The target is the phosphatase-like domain-containing, beta-lactamase hydrolase-like protein from an unclassified Oleiphilus.

Target sequence: MDTKKLADNYVVSAQITVDDLDQIAAEGYELLVCNRPDDEAEGQTPFAEIEARAKELGLQVANLPFSGGQLKEEQVLEFASLMRQNLKTFAYCRTGNRCSIIWEESKKLS

Starting minibinder: SSKRFERNLENLVENAIKLLEKKGLENLTPEERELYEKFKRFKEEGYKAFSKEEIEEMLEKFLEFLRRNPALARKHGFDEEEVEDLYEEAKRQ

Predicted starting complex, target first:
Amino acid sequence: MDTKKLADNYVVSAQITVDDLDQIAAEGYELLVCNRPDDEAEGQTPFAEIEARAKELGLQVANLPFSGGQLKEEQVLEFASLMRQNLKTFAYCRTGNRCSIIWEESKKLS
Amino acid sequence: SSKRFERNLENLVENAIKLLEKKGLENLTPEERELYEKFKRFKEEGYKAFSKEEIEEMLEKFLEFLRRNPALARKHGFDEEEVEDLYEEAKRQ
């Protein structure tokens, strides 16, 4: 997995596969966040498959997808609410950069 | 595929128009206004009315706009790297 740690309990990642979730769970992550809309690239693992496996492994899952120009205040507010739970969080999109953007924007609200 | 590129480009253009409007049309430089009008023409006339070179120029100019307006870009969820990747993909069409 191609990851970057942004904070003690917040790691961002490029696109993951269903098999990656076993390692994510083994590393003690509690919340999985998806910031990538389905069907952006050929062969992209659908969110539904990631969600299903993550829930089997006991992870809480949040789907907050956005494309450039489409990040909405209500998504930033929902993300901020999730961050207040202080869960060990793994977020993914295409490269991790969208995950960083929503996180930075959420900090502006507090 | 070519259809996926076309769809991704159309989505970018629609969102780019909105971003330029959020800066305020009165606050656009002449170059930015020209870019805005070109995006509006793209939305009205469609992908097939534009040459490869016109598409490359639009994307290059929009990338420059994002780099000059980083706070606005980030507030609305634009990632410069994703626009740059689409620009590079346009060159391969």
């Amino acid at each position: 997995m191609d990851t970057k740690k942004l904070a003690d309990n917040y790691v961002v990642s490029a696109q993951i596969t269903v098999d990656d979730l076993d390692q994510i769970a083994a590393e003690g992550y509690e919340l999985l966040v998806c910031n990538r809309p389905d069907d952006e690239a050929e062969g992209q693992t659908p969110f539904a498959e990631i969600e299903a496996r993550a829930k089997e492994l006991g992870l809480q899952v949040a789907n907050l997808p956005f494309s450039g120009g489409q990040l909405k205040e209500e998504q930033v507010l929902e993300f901020a609410s999730l961050m207040r739970q202080n869960l060990k969080t793994f977020a993914y999109c295409r490269t991790g950069n969208r995950c960083s953007i929503i996180w930075e924007e959420s900090k502006k609200l507090s | 595929s070519s259809k996926r590129f076309e769809r991704n480009l159309e989505n970018l253009v629609e969102n780019a128009i909105k971003l330029l409007e959020k800066k305020g049309l009165e606050n656009l430089t002449p170059e930015e206004r020209e870019l805005y009008e070109k995006f509006k023409r793209f939305k009205e006339e469609g992908y097939k009315a534009f040459s490869k070179e016109e598409i490359e120029e639009m994307l290059e100019k929009f990338l420059e706009f994002l780099r000059r307006n980083p706070a606005l870009a980030r507030k609305h969820g634009f990632d410069e790297e994703e626009v740059e990747d689409l620009y590079e993909e346009a060159k391969r069409q």

All structures and binding changes here come from computational prediction, not from measurement.

## Design 1: R7E/E82Q

Binder R7, in helix 1, hydrogen-bonds to the backbone of target D39, and binder E82, in helix 5, forms a salt bridge with target R98. R7E/E82Q is predicted to weaken binding greatly, and the binder can no longer be placed reliably. Putting an acid near D39 and neutralizing the partner of R98 could both be costly.

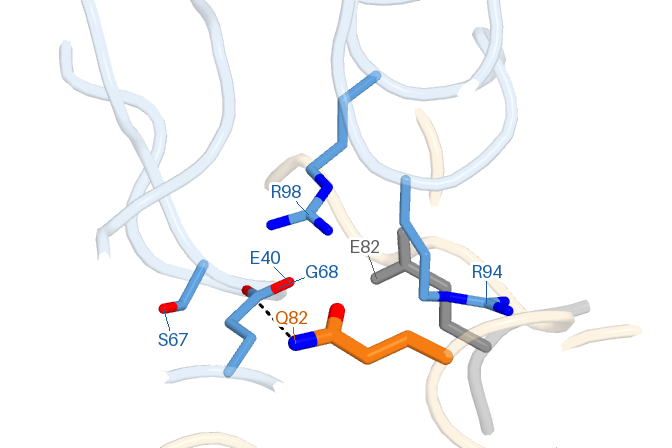
E82Q near target R94 and R98, with the old side chain gray, the new one orange and target residues blue. These views use one predicted model apiece and draw its polar contacts as dashes; the text goes by what most predictions agree on, which may be fewer bonds.

## Design 2: F78M/E81Q

F78M/E81Q replaces a binder loop ring that lies against target G68 and G69, and a helix 5 acid that hydrogen-bonds to target N97. It scores far below the starting design, with no dependable docking. Glycines leave their backbone exposed, a surface that may suit a flat ring better than methionine, though either substitution could be responsible.

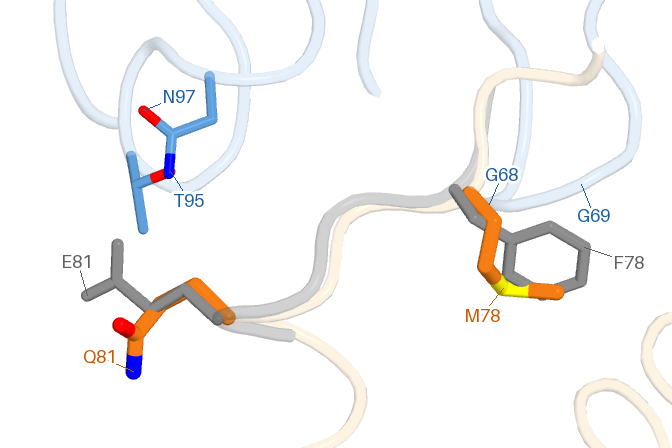
F78M/E81Q with target G68, G69, T95 and N97.

## Design 3: H76N/G77V

Binder H76, ending helix 4, makes backbone-to-backbone hydrogen bonds with target G69, Q70 and L71, while its neighbor G77 grazes the same loop. With H76N/G77V, predicted binding is sharply reduced and the binding mode becomes uncertain. Valine may crowd or distort the turn that presents this backbone, but its effect cannot be separated from the asparagine's.

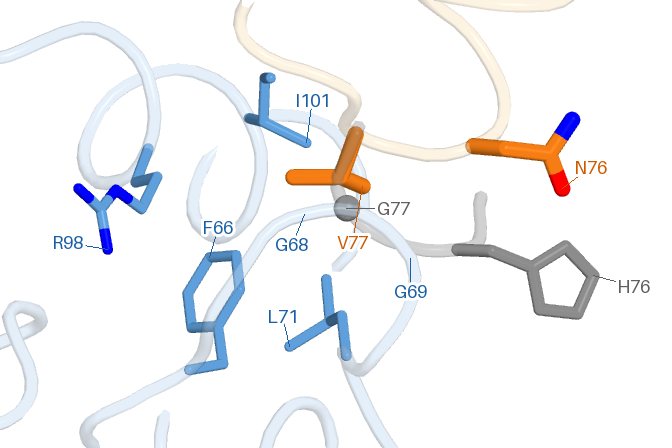
H76N/G77V near target F66, G68, G69, L71 and I101.

## Design 4: K75H/F78D

K75H/F78D changes a helix 4 lysine that brushes target L71 and E105, along with the ring on the target glycines. The pair is expected to reduce affinity. The binder shifts, leaving its H75 in marginal contact with target I101 and its D78 with target G68 and N97. Binder N15 and H76 lose hydrogen bonds to the glycine loop, which new contacts from binder R4 and N11 apparently fail to offset.

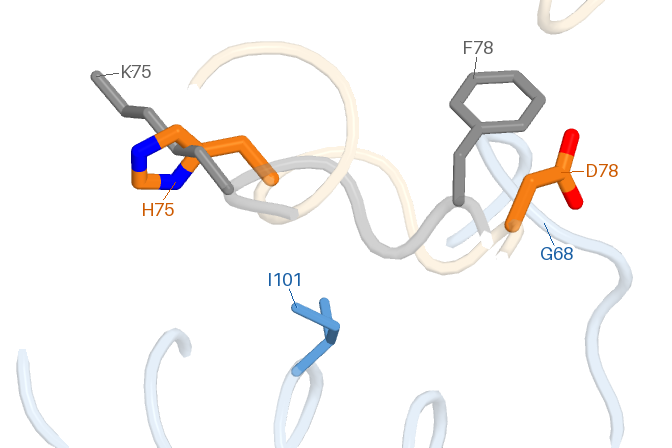
K75H/F78D near target G68 and I101, with the old binder superposed on the new pose.

## Design 5: K75V/F78L

The same lightly engaged lysine and glycine-facing ring become aliphatic in K75V/F78L. This is computed to be very unfavorable, and no convincing complex emerges. Hydrophobic character alone seems insufficient at these positions.

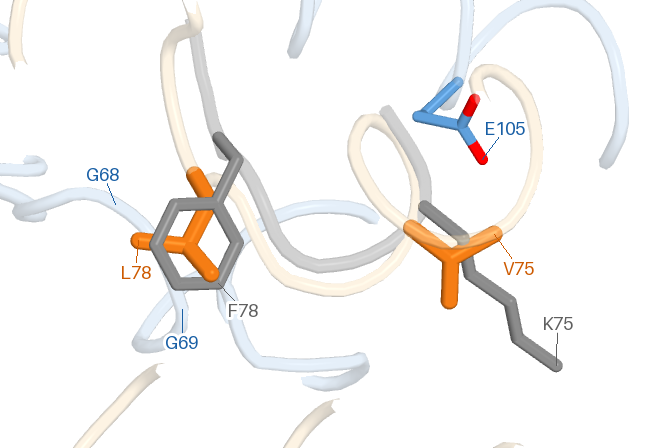
K75V/F78L superposed on the earlier pose, beside target G68, G69 and E105.

## Design 6: R4F

Binder R4, in helix 1, hydrogen-bonds to the backbone of target D39 and rests against A41. R4F is predicted to strengthen binding greatly and replaces the starting design as the current lead. The hydrogen bond is gone, but the ring lies along target D39, E40, A41 and E42. Although this loop is acidic, covering its backbone and side-chain carbons seems worth more here than offering it a positive charge.

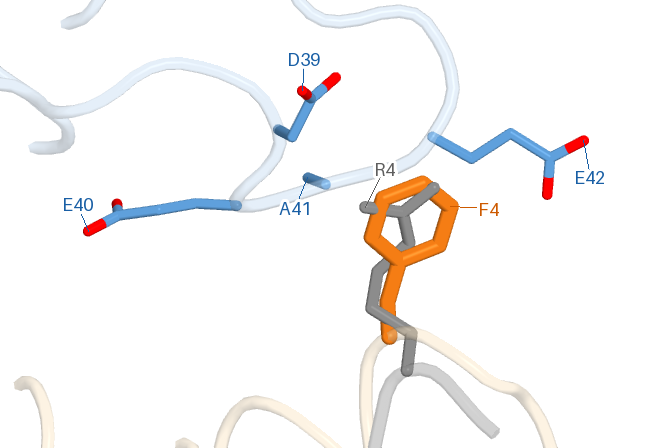
R4F beside target D39, E40, A41 and E42.

## Design 7: F4R/K75Y

F4R/K75Y exchanges the ring along target D39 to E42 for the original arginine, and the lysine near target L71 and E105 for tyrosine. It scores far below the current lead and has no reliable placement. Undoing R4F probably explains much of the loss, and the tyrosine may add to it.

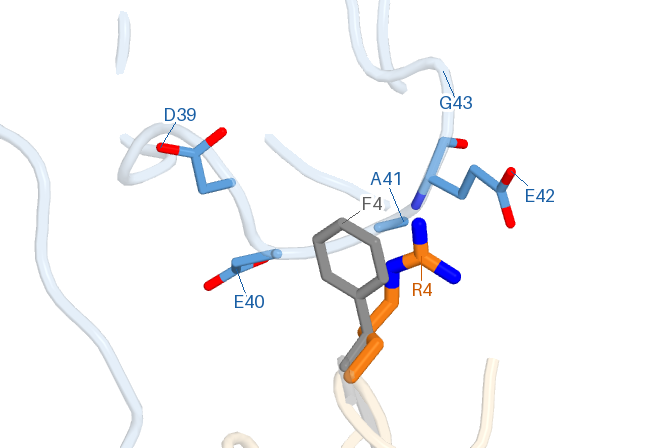
F4R superposed on the earlier pose, beside target D39 to G43.

## Design 8: N15L

Binder N15, in helix 1, hydrogen-bonds to the backbone of target G68 and touches G69 and Q70. N15L is expected to reduce affinity substantially. Leucine still reaches G69 and Q70 but cannot make that bond; binder G77 gains a backbone bond to target G69, while binder H76 loses its packing there. The trouble may be a bulky nonpolar group against polar backbone, beyond the missing bond itself.

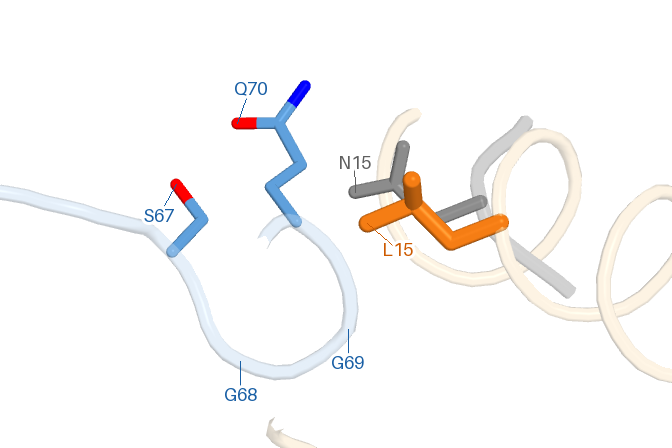
N15L beside target S67, G68, G69 and Q70.

## Design 9: F78L

F78L changes only the binder ring on target G68 and G69. Predicted binding is severely reduced, and the binder's position becomes uncertain. The loss belongs to this one substitution, plausibly because a branched side chain cannot reproduce the ring's flat contact.

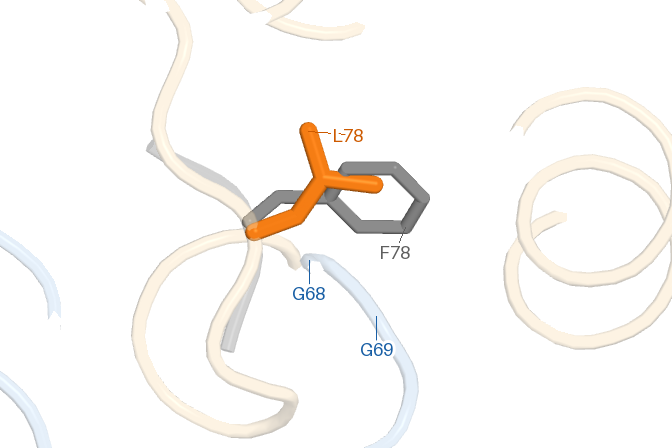
F78L beside target G68 and G69.

## Design 10: F4L/D79S

Binder F4 covers target D39 to E42, and binder loop residue D79 leans on and hydrogen-bonds to target N97. F4L/D79S is computed to be strongly unfavorable. Leucine reaches only target A41 and E42, and serine merely skims target N97 and I101. Both patches thin out, so either could drive the result.

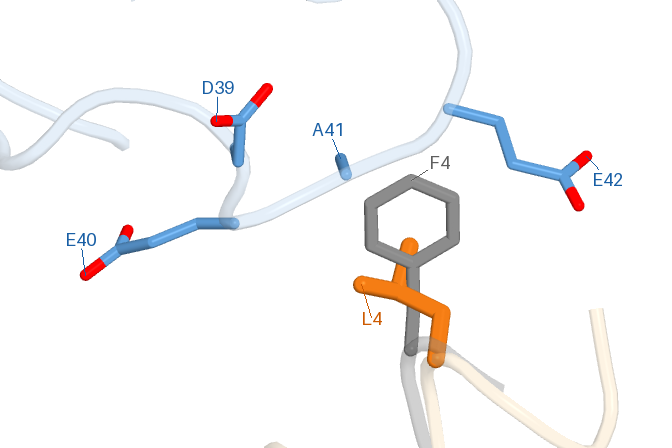
F4L beside target D39, E40, A41 and E42.

## Design 11: N11E/E82D

Binder N11, in helix 1, has no consistent partner, while binder E82 pairs with target R98. With N11E/E82D, predicted binding is improved, and both substitutions join R4F in the current lead. E11 hydrogen-bonds to target S67, and D82 forms salt bridges with both target R94 and R98. Binder R74 gains a salt bridge to target E104, and binder D79 and E81 gain hydrogen bonds to target T95 and R94, respectively. The shorter acid may seat helix 5 better, though neither substitution is tested alone.

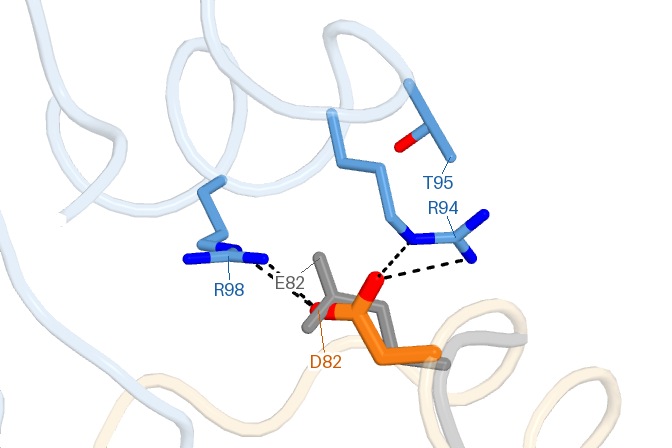
E82D with target R94, T95 and R98.

## Design 12: R7H/E81Y

Binder R7 bonds to the backbone of target D39, and binder E81 engages target R94, T95 and N97. R7H/E81Y scores below the current lead. Histidine makes no lasting contact, and tyrosine keeps only the backbone hydrogen bond with R94. Binder R74 also loses target E104 and sits near the like-charged target K108. The lost polar contacts probably account for the decline.

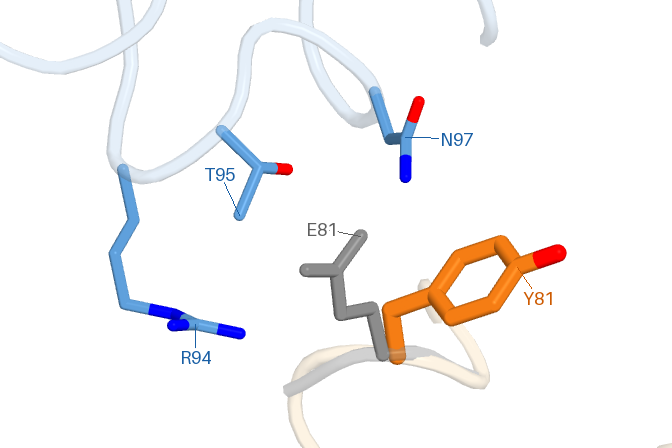
E81Y with target R94, T95 and N97.

## Design 13: E11K

E11K reverses the charge of the binder residue that hydrogen-bonds to target S67. Predicted binding is essentially unchanged, and the current lead keeps E11. Lysine also bonds to S67, suggesting that the sign of the charge matters little beside this neutral partner.

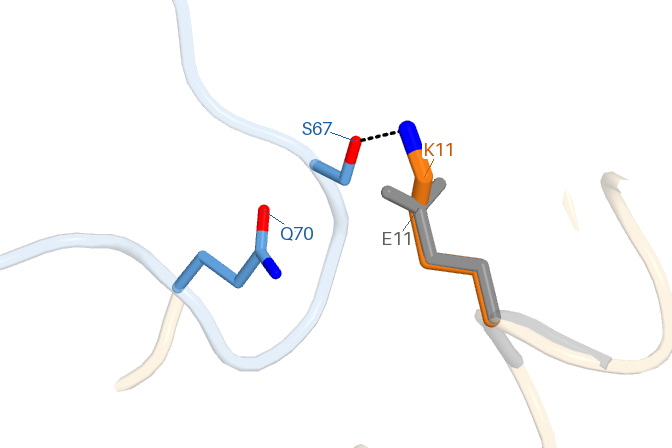
E11K near target S67 and Q70.

## Design 14: F78V/D82N

F78V/D82N alters the ring on the target glycines and the acid between target R94 and R98. It is predicted to weaken binding markedly, leaving no trustworthy arrangement of the complex. Valine lacks a flat face and asparagine cannot form salt bridges, so both may contribute.

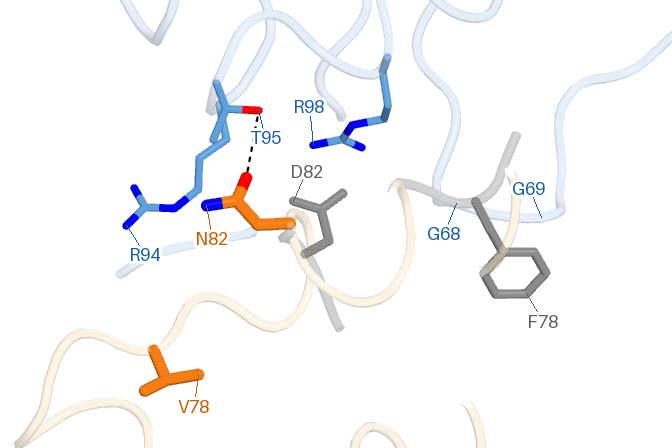
F78V/D82N with target G68, G69, R94, T95 and R98.

## Design 15: N15G/H76F

Binder N15 bonds to the backbone of target G68, and binder H76 pairs its backbone with target G69 to L71. N15G/H76F is expected to enhance affinity and becomes the current lead. F76 preserves the backbone bonds and the contact with G69, while G15 only grazes the loop. Binder E11 switches from target S67 to Q70, and binder R7 loses some contact with target D39. Glycine may give the target loop room, but the contacts do not clearly explain the gain or assign it to either substitution.

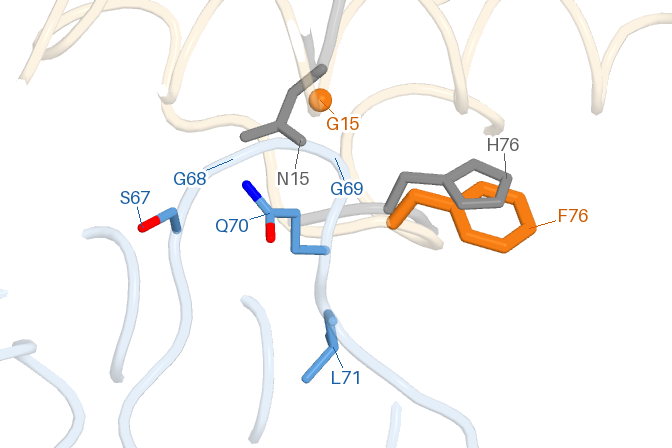
N15G/H76F beside target S67 to L71.

## Design 16: F78Y

F78Y adds a hydroxyl to the binder ring on target G68 and G69. It scores below the current lead and is not kept. Tyrosine touches the same glycines, so the contacts offer no explanation; the hydroxyl may be awkward to accommodate.

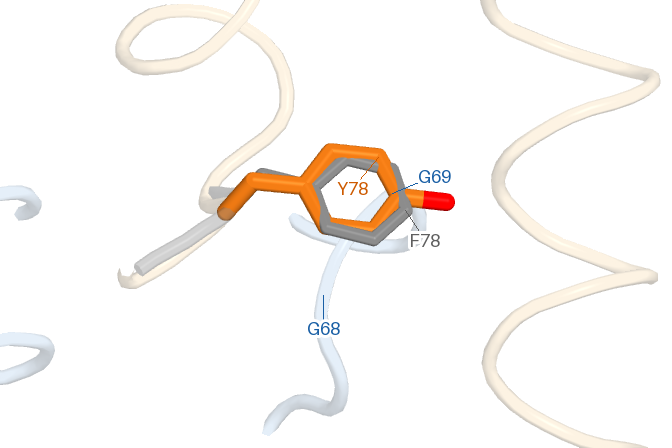
F78Y beside target G68 and G69.

## The final design

The best design is design 15, which carries R4F/N11E/N15G/H76F/E82D and is predicted to bind far more strongly than the start, with a confidently modelled interface.

Final sequence: SSKFFERNLEELVEGAIKLLEKKGLENLTPEERELYEKFKRFKEEGYKAFSKEEIEEMLEKFLEFLRRNPALARKFGFDEEDVEDLYEEAKRQ

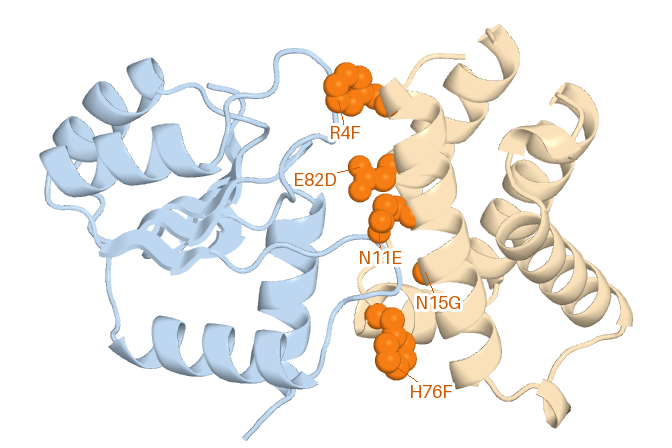
The final complex, with the target pale blue, the binder pale orange and side chains that differ from the start as orange spheres.

## What this target wants

At the target's G68 to L71 loop, the predictions favor phenylalanine at binder position 78 and backbone pairing from position 76. Leucine and tyrosine at 78 each lower predicted binding alone, as does every paired replacement, although the aspartate design suffers less than the aliphatic ones. Binder F76 and G15 are favored together, whereas L15 and the N76/V77 pair are best avoided.

Along target D39 to E42, the predictions prefer phenylalanine to arginine at binder position 4, and the best designs retain binder R7 beside D39. Binder position 11 accepts a long hydrogen-bonding side chain of either charge.

Around target R94, T95, N97 and R98, the favored surface is acidic: binder D79, E81, D82 and the never-varied D85. Every design that removes one of these charges scores lower, though always alongside another substitution. Overall, the predictions favor flat rings against the target's exposed loops and carboxylates facing its arginines.